# Designing a nanobody against a Sordariomycetes crystallin domain protein

The target was the Streptomyces killer toxin-like beta/gamma crystallin domain-containing protein from Sordariomycetes.

Target sequence: MVRITAASVLAVAATYLQSVSAIKEIDLFSCFGDTQVGINKYFSLGTRAPTDSRVIFRCWADAGETNIDVGNVVTYNSGNNAGFLEYEPGDGWLYRHNFGKNVWNNTRNGKGWGAVVKIHIN

Starting nanobody, numbered sequentially along the chain: QVQLQESGGGLVQPGGSLRLSCTASESLSSLNSVGWYRQISGKERELVARIVIKTGSADYSDSVKGRFTITRDNTKNTVYLQMNSLKRGDTAVYYCNAIIFEGGGVYVIWGQGTQVTVSS

Here is the predicted structure of the unmutated complex.
Amino acid sequence: MVRITAASVLAVAATYLQSVSAIKEIDLFSCFGDTQVGINKYFSLGTRAPTDSRVIFRCWADAGETNIDVGNVVTYNSGNNAGFLEYEPGDGWLYRHNFGKNVWNNTRNGKGWGAVVKIHIN
Amino acid sequence: QVQLQESGGGLVQPGGSLRLSCTASESLSSLNSVGWYRQISGKERELVARIVIKTGSADYSDSVKGRFTITRDNTKNTVYLQMNSLKRGDTAVYYCNAIIFEGGGVYVIWGQGTQVTVSS
Repeated sequence: MVRITAASVLAVAATYLQSVSAIKEIDLFSCFGDTQVGINKYFSLGTRAPTDSRVIFRCWADAGETNIDVGNVVTYNSGNNAGFLEYEPGDGWLYRHNFGKNVWNNTRNGKGWGAVVKIHIN
Repeated sequence: QVQLQESGGGLVQPGGSLRLSCTASESLSSLNSVGWYRQISGKERELVARIVIKTGSADYSDSVKGRFTITRDNTKNTVYLQMNSLKRGDTAVYYCNAIIFEGGGVYVIWGQGTQVTVSS
């Protein structure tokens, strides 16, 4: 008797559990306020509302993947992380952007990122 | 509004040294941290070093550890980047930034940049 179904379920569950991880949004003081741990460690998105001249940041800790809904993204800082983000710039299409560690990206060729809808940290 | 001004860039031979300065228009004590980034032509800005103003604690990218040192002088409102044993791959525009906590938000201010060219 072949136990393919049980092995397939365990393999899928194991793969799914490994891709579902501890990634979580953290508060800004935890992100930026500790000695070098913050800005050099965590992934962050910078947002700017159309009526606001200042960029406001949101940060995520730990590896994994999460769906989000963050609009008006104008920059990201990868911290000590490689991974990807998925974004909708407003043209009706979804795109994926891969990033390496220690990058502060100001713009997408001056256009901004629009809405970021997924983050994956390796 | 806080402004940052970099200085000290220039042309230097491989193996040489330069010291960059990042001077704030207000007291450094109003800043959370100051960092140096560099942009090699055709690439994104990458971290070089960052210093926490309150404590003086510093961190460095792997590519510059042991060669570069970041320090602060609160009396001059200036953060320095001492760059020793320079290599051609260190050629870039160097930018400083400051992280500021204000009104429940986190804000970033960038300087205008200073060119460092390592060439024989």

All structures and effects on binding described here were computed by a predictive model, not measured.

## Design 1

Think of Asn32→Thr + Arg50→Asn + Ser57→Arg as a major downgrade to predicted binding from the starting baseline. The model could no longer place the nanobody with confidence. In CDR2, Arg50 had rested against the target's helical Ile39, while binder residues 32 and 57 had only grazed the surface. Shortening Arg50 may have removed useful packing, though the three changes could not be separated.

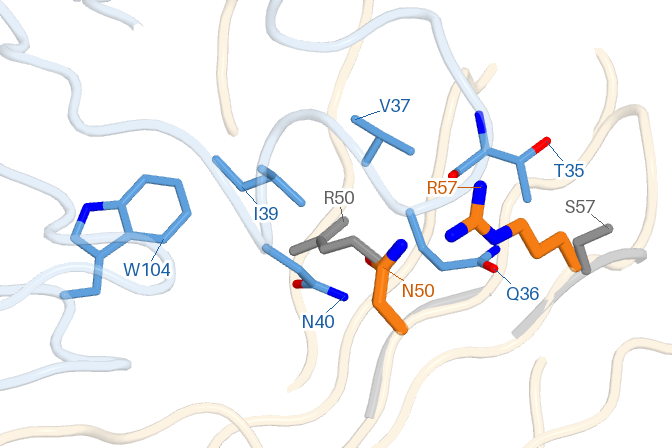
Arg50→Asn + Ser57→Arg laid onto the earlier pose near the target's Thr35, Ile39 and Asn40, with old side chains gray, new ones orange and target residues blue. These views use one predicted model apiece and draw its polar contacts as dashes; a bond that most other predictions lack is treated as absent in the text.

## Design 2

Phe101→Tyr tightened the nanobody's predicted hold on the target. This CDR3 phenylalanine had packed against the target's helical Phe29 and Phe32. Tyrosine lost the Phe29 contact but stayed on Phe32 and added a hydrogen bond to the backbone of Gly33 in the adjoining loop. It probably suited a spot where a hydrophobic patch meets exposed backbone, offering a ring to one and a hydroxyl to the other. This became the baseline.

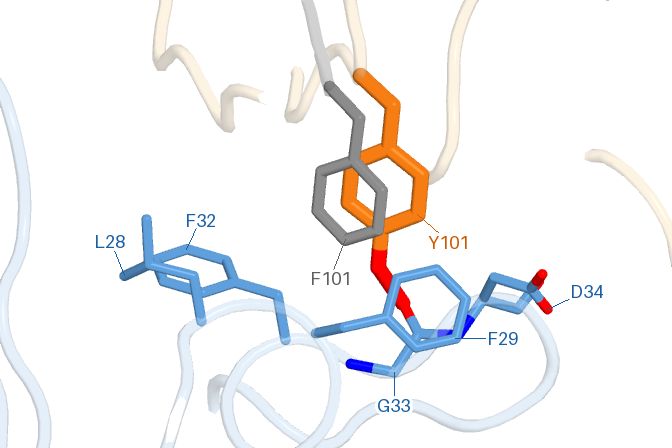
Phe101→Tyr beside the target's Phe29, Phe32 and Gly33.

## Design 3

With Asn32→Thr + Thr55→Ser + Tyr101→Phe in place, the nanobody was predicted to fall far short of the baseline, and its pose became uncertain. Binder residues Asn32 and Tyr101 had both hydrogen-bonded to the target's Gly33 backbone, while Thr55 had leaned on the target's Thr35. Disturbing this whole edge at once may have been too much.

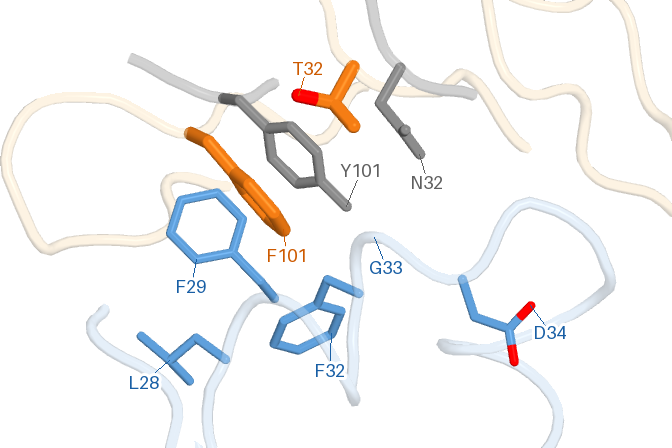
Tyr101→Phe + Asn32→Thr near the target's Phe32, Gly33 and Asp34.

## Design 4

Swapping in Ile99→Met + Val106→Ala + Tyr107→Asn made for a much weaker predicted binder, with no reliable docking. All three positions lie in CDR3. Ile99 had packed on the target's Phe32, Val106 on its Leu28 and Phe32, and Tyr107 on its Arg54. One flexible and two smaller side chains plausibly loosened the loop's fit, but none could be blamed individually.

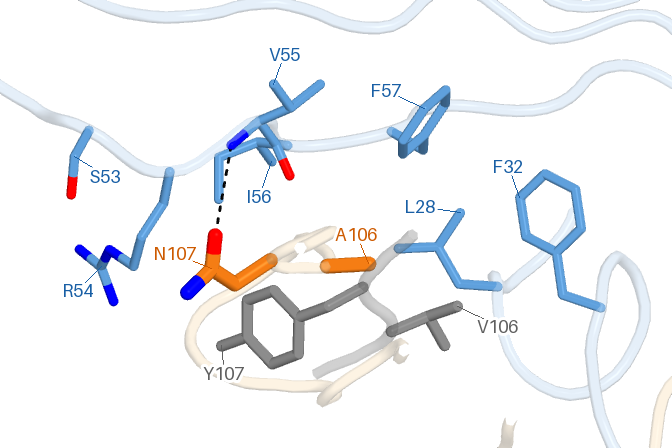
Val106→Ala + Tyr107→Asn near the target's Leu28, Phe32 and Arg54.

## Design 5

Ser57→Asn + Asp59→Pro + Tyr101→Phe amounted to a steep downgrade in modelled binding, leaving the pose unresolved. The binder's Asp59 had touched the target's Val37 and hydrogen-bonded to its Asn40, whereas Ser57 had only brushed Val37. Proline restricts the backbone and may have distorted CDR2, and the Tyr101 hydroxyl disappeared at the same time.

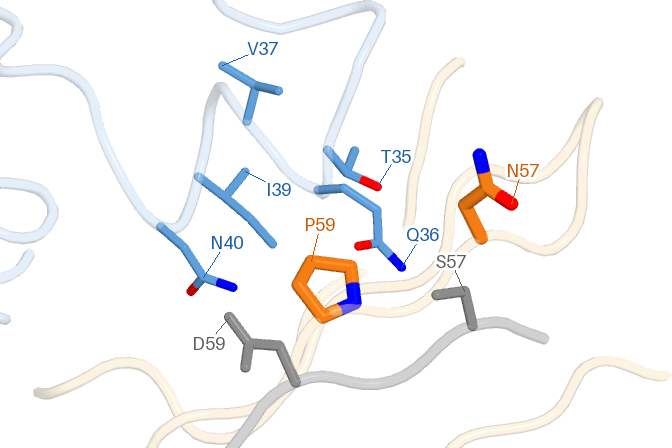
Asp59→Pro + Ser57→Asn near the target's Val37 and Asn40.

## Design 6

Arg50→Ser + Asp59→Gly + Tyr101→Val left the predicted grip far looser than the baseline's, and no dependable pose emerged. Binder Arg50 had covered the target's Val37 and Ile39, Asp59 its Val37 and Asn40, and Tyr101 its Phe32 and Gly33. Every replacement was smaller, so the likely problem was packing lost from CDR2 and CDR3 together.

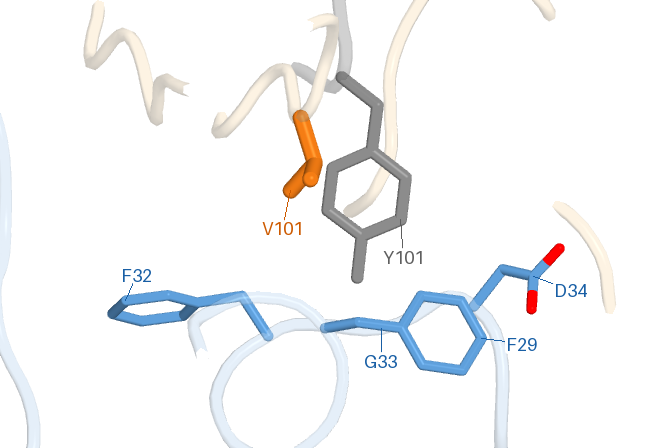
Tyr101→Val near the target's Phe29, Phe32 and Gly33.

## Design 7

Carrying Val52→Asp + Thr55→Asp + Asp59→Glu, the nanobody appeared in the model to underperform the baseline badly, without a convincing placement. Val52 had lain along the target's Thr35, Gln36 and Val37, with binder Thr55 also on Thr35 and Asp59 bonded to Asn40. Carboxylates are costly to bury, and crowding them into CDR2 near the target's Asp34 may also have caused repulsion.

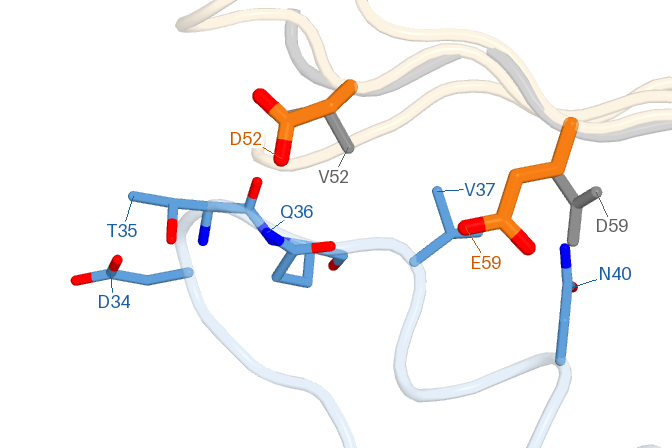
Asp59→Glu + Val52→Asp laid onto the earlier pose near the target's Asp34, Thr35, Val37 and Asn40.

## Design 8

Introducing Asn32→Thr + Gly105→Glu + Val106→Ala produced a much stronger predicted binder. Gly105 in CDR3 had made no lasting contact, but glutamate formed a salt bridge with Arg54 in a target loop. Ala106 kept touching the target's Phe32 and released Leu28, which the binder's Tyr101 picked up. In CDR1, Thr32 traded asparagine's hydrogen bond for packing on the target's Gly33 and Asp34, and binder Val52 also shifted onto Asp34.

The new charge pair was an appealing explanation, although it was never tested alone. Thr32 and Ala106 had each appeared in an earlier losing design, a reminder that a failed combination does not condemn every member. All three substitutions entered the baseline.

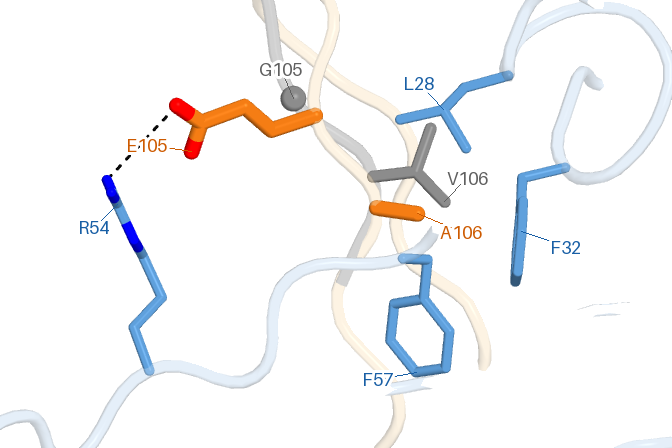
Val106→Ala + Gly105→Glu near the target's Leu28, Phe32 and Arg54.

## Design 9

Think of Thr32→His as a severe setback for predicted binding. This change alone left the model unable to settle on a pose. The binder's threonine had sat snugly against the target's Gly33 and Asp34, and a bulky imidazole ring probably could not fit so close to that loop.

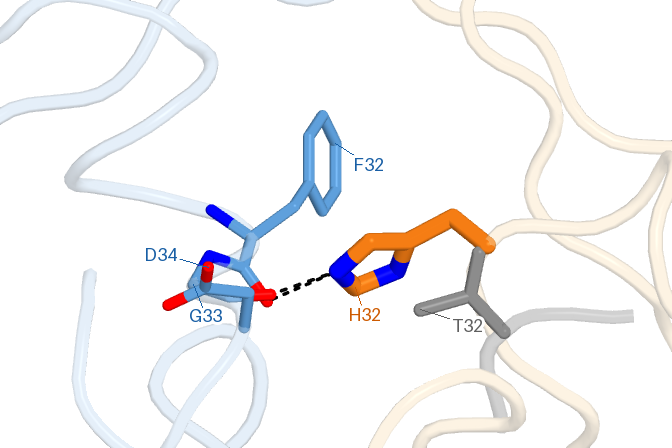
Thr32→His beside the target's Phe32, Gly33 and Asp34.

## Design 10

Thr55→Ser + Glu102→Ser + Tyr107→Asp firmed up the modelled hold on the target. The contacts did not readily explain why. Binder position 55 lost a faint touch on the target's Asp34, position 102 had no persistent partner before or after, and Asp107 only skimmed the target's Arg54, where tyrosine had packed. The trio was carried forward as the baseline.

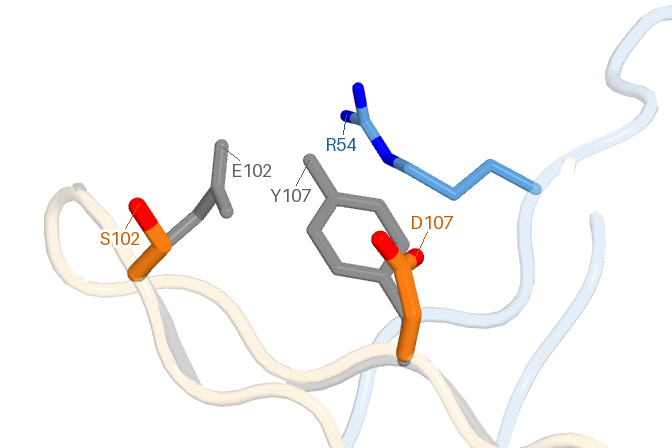
Tyr107→Asp + Glu102→Ser near the target's Arg54.

## Design 11

With Tyr101→Ile + Glu105→Leu + Val108→Tyr, the nanobody was expected to trail the baseline by a wide margin. Binder Tyr101 had spanned the target's Leu28, Phe29, Phe32 and Gly33, but isoleucine reached only Phe32. Leu105 replaced the salt bridge with packing on the target's Arg54 and Ile56. Tyr108 kept valine's partners, Phe57 and Trp104 on the target's strands, and added Val55 and Thr75.

Elsewhere, the binder gained contacts with the target's Trp104 and Phe57, while its Thr32 and Val52 came off the Gly33–Asp34 loop. The extra hydrophobic packing apparently could not make up for what was lost.

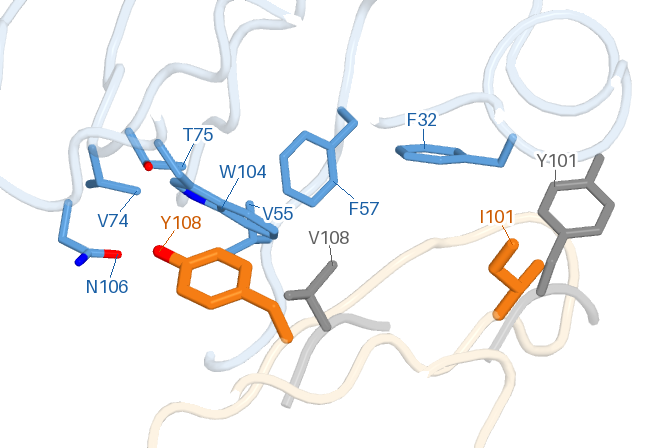
Val108→Tyr + Tyr101→Ile near the target's Phe32, Val55, Phe57, Thr75 and Trp104.

## Design 12

Swapping in Leu31→Ile + Thr32→Ser + Ser55→Thr gave a predicted binder about as good as the baseline, which was retained. Binder positions 31 and 55 stayed clear of the target. Ser32 held on to the target's Asp34 but lost Gly33, and binder Val52 moved from Asp34 to Gln36. Serine's acceptance, where histidine had failed, suggested that position 32 needed to stay compact.

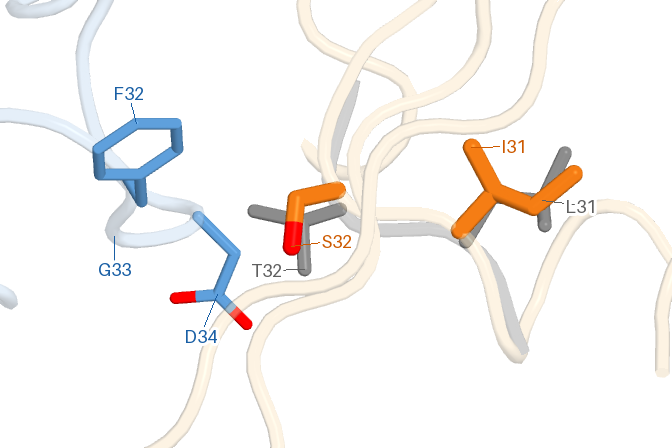
Thr32→Ser + Leu31→Ile near the target's Gly33 and Asp34.

## Design 13

Ile99→Pro was a sharp downgrade to computed binding, and confidence in the pose vanished. This CDR3 isoleucine had bridged the target's helical Phe32 and Ile39, a good match for a branched hydrocarbon side chain. Proline has less reach and no backbone NH, so it may have spoiled both the packing and the shape of CDR3.

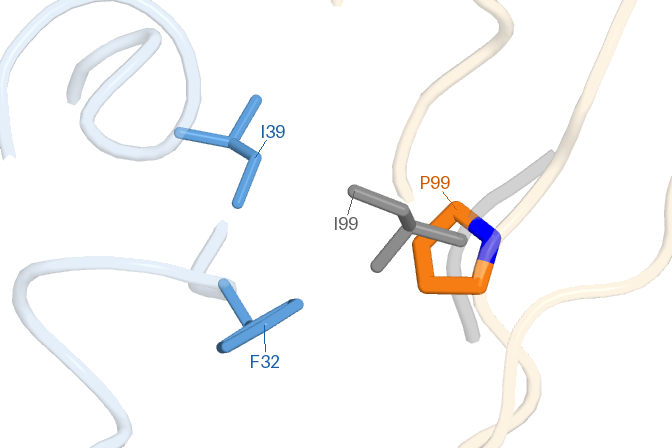
Ile99→Pro laid onto the earlier pose beside the target's Phe32 and Ile39.

## Design 14

Asn97→Phe + Glu105→Gln + Ala106→Tyr greatly slackened the predicted hold, leaving no trustworthy arrangement of the complex. Binder Asn97 had just grazed the target's Trp104, and Ala106 had fitted against its Phe32. Large rings at those sites may have crowded the interface, while neutral glutamine could not preserve Glu105's salt bridge to the target's Arg54.

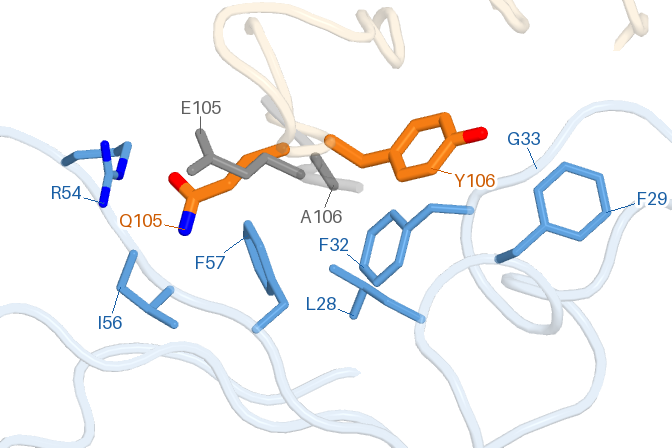
Ala106→Tyr + Glu105→Gln laid onto the earlier pose near the target's Leu28, Phe32 and Arg54.

## Design 15

With Asp107→Ser in place, the nanobody roughly matched the baseline in the prediction and did not replace it. Aspartate's marginal contact with the target's Arg54 disappeared at no evident cost. That argued against the negative charge at binder position 107 being the source of the gain in Design 10.

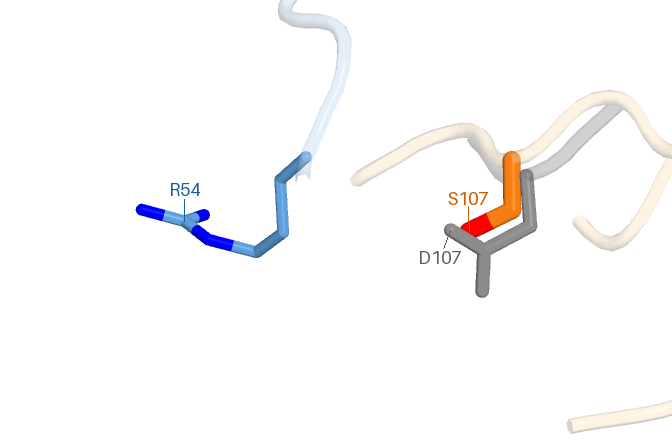
Asp107→Ser near the target's Arg54.

## Design 16

Bringing in Arg50→Lys + Glu105→Asp + Asp107→Ser yielded a far weaker predicted binder. Lys50 only skimmed the target's Gly38, Ile39 and Asn40, where arginine had packed on Val37 and Ile39. Asp105 lost the salt bridge to the target's Arg54 and merely brushed Leu28, while Ser107 grazed the target's Phe57. Binder Leu47 and Asp59 also let go of Asn40, and Ile99 left Ile39.

Since Asp107→Ser had been neutral alone, suspicion fell on the other two. Both conserved charge, suggesting that side-chain shape and reach mattered as well.

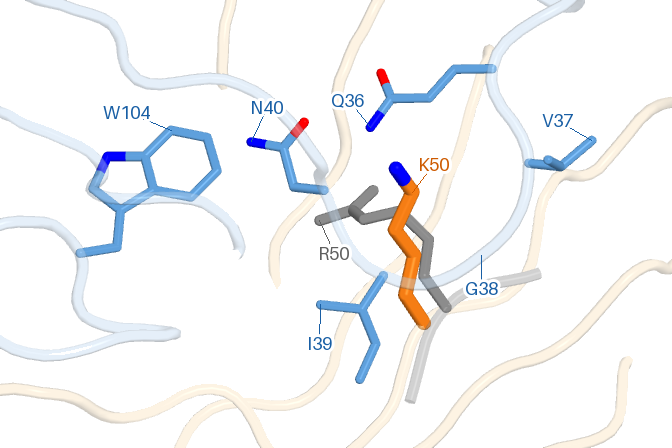
Arg50→Lys near the target's Val37, Gly38, Ile39 and Asn40.

## Design 17

Think of Asp59→Leu as a neutral substitution for predicted binding, one that left the baseline in place. Leucine gave up the hydrogen bond to the target's Asn40 but packed against both that residue and Val37. Either the bond contributed little, or the new packing compensated for it.

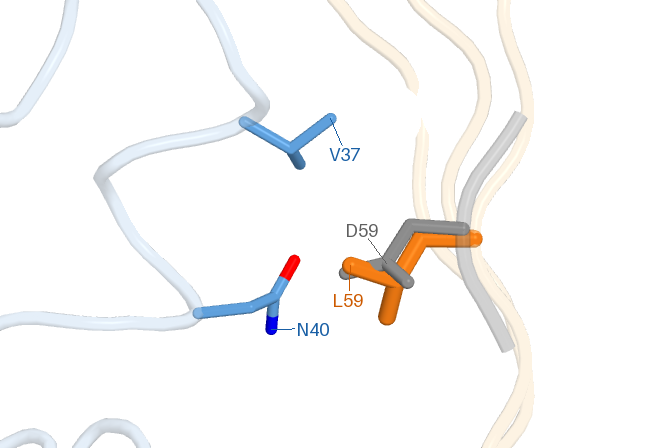
Asp59→Leu beside the target's Val37 and Asn40.

## What this target wants from a binder

The best was Design 10, which had a confidently modelled interface and was predicted to bind far better than the starting nanobody. It carried Asn32→Thr + Thr55→Ser + Phe101→Tyr + Glu102→Ser + Gly105→Glu + Val106→Ala + Tyr107→Asp.

Final sequence: QVQLQESGGGLVQPGGSLRLSCTASESLSSLTSVGWYRQISGKERELVARIVIKSGSADYSDSVKGRFTITRDNTKNTVYLQMNSLKRGDTAVYYCNAIIYSGGEADVIWGQGTQVTVSS

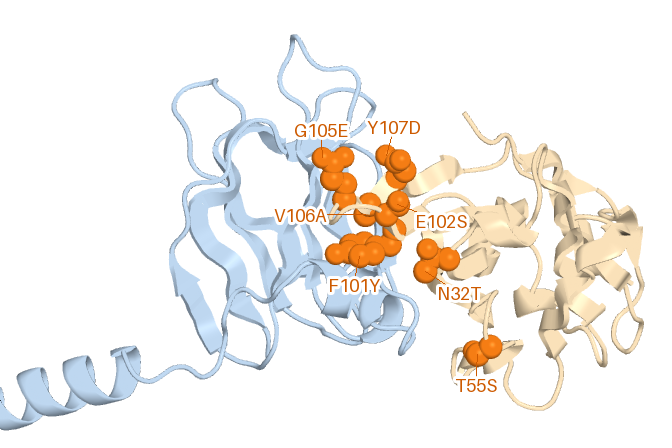
The final complex, with the target pale blue, the binder pale orange and side chains that differ from the start shown as orange spheres.

The predictions favored a CDR3 that covered the target's hydrophobic patch around Phe32, using a branched Ile99, a small Ala106 and an aromatic Tyr101, the only substitution to help when tested alone. They also favored glutamate at binder position 105, long enough to pair with the target's Arg54, although it was only ever changed alongside other residues.

Against the target's Gly33–Asp34 loop, the preference was for a compact threonine or serine at binder position 32, with binder Val52 packing on Asp34 and Lys54 forming a salt bridge to it. Binder Arg50 lay over the target's Val37 and Ile39, and every design that replaced it fared poorly. Position 59 accepted aspartate or leucine, and position 107 aspartate or serine.

The framework supplied another anchor, which no design altered. Binder Tyr37 and Trp110 joined CDR3's Val108 around the target's Trp104. Binder Arg45 and Leu47 made backbone hydrogen bonds to the target's Trp104 and Asn102, respectively, and Glu44 bonded to its Tyr76 and Asn105.

The clearest things to avoid, by these predictions, were histidine at binder position 32 and proline at 99. The combined designs also cautioned against clustering acids in CDR2, adding large rings to CDR3, and assuming that side chains of the same charge are interchangeable.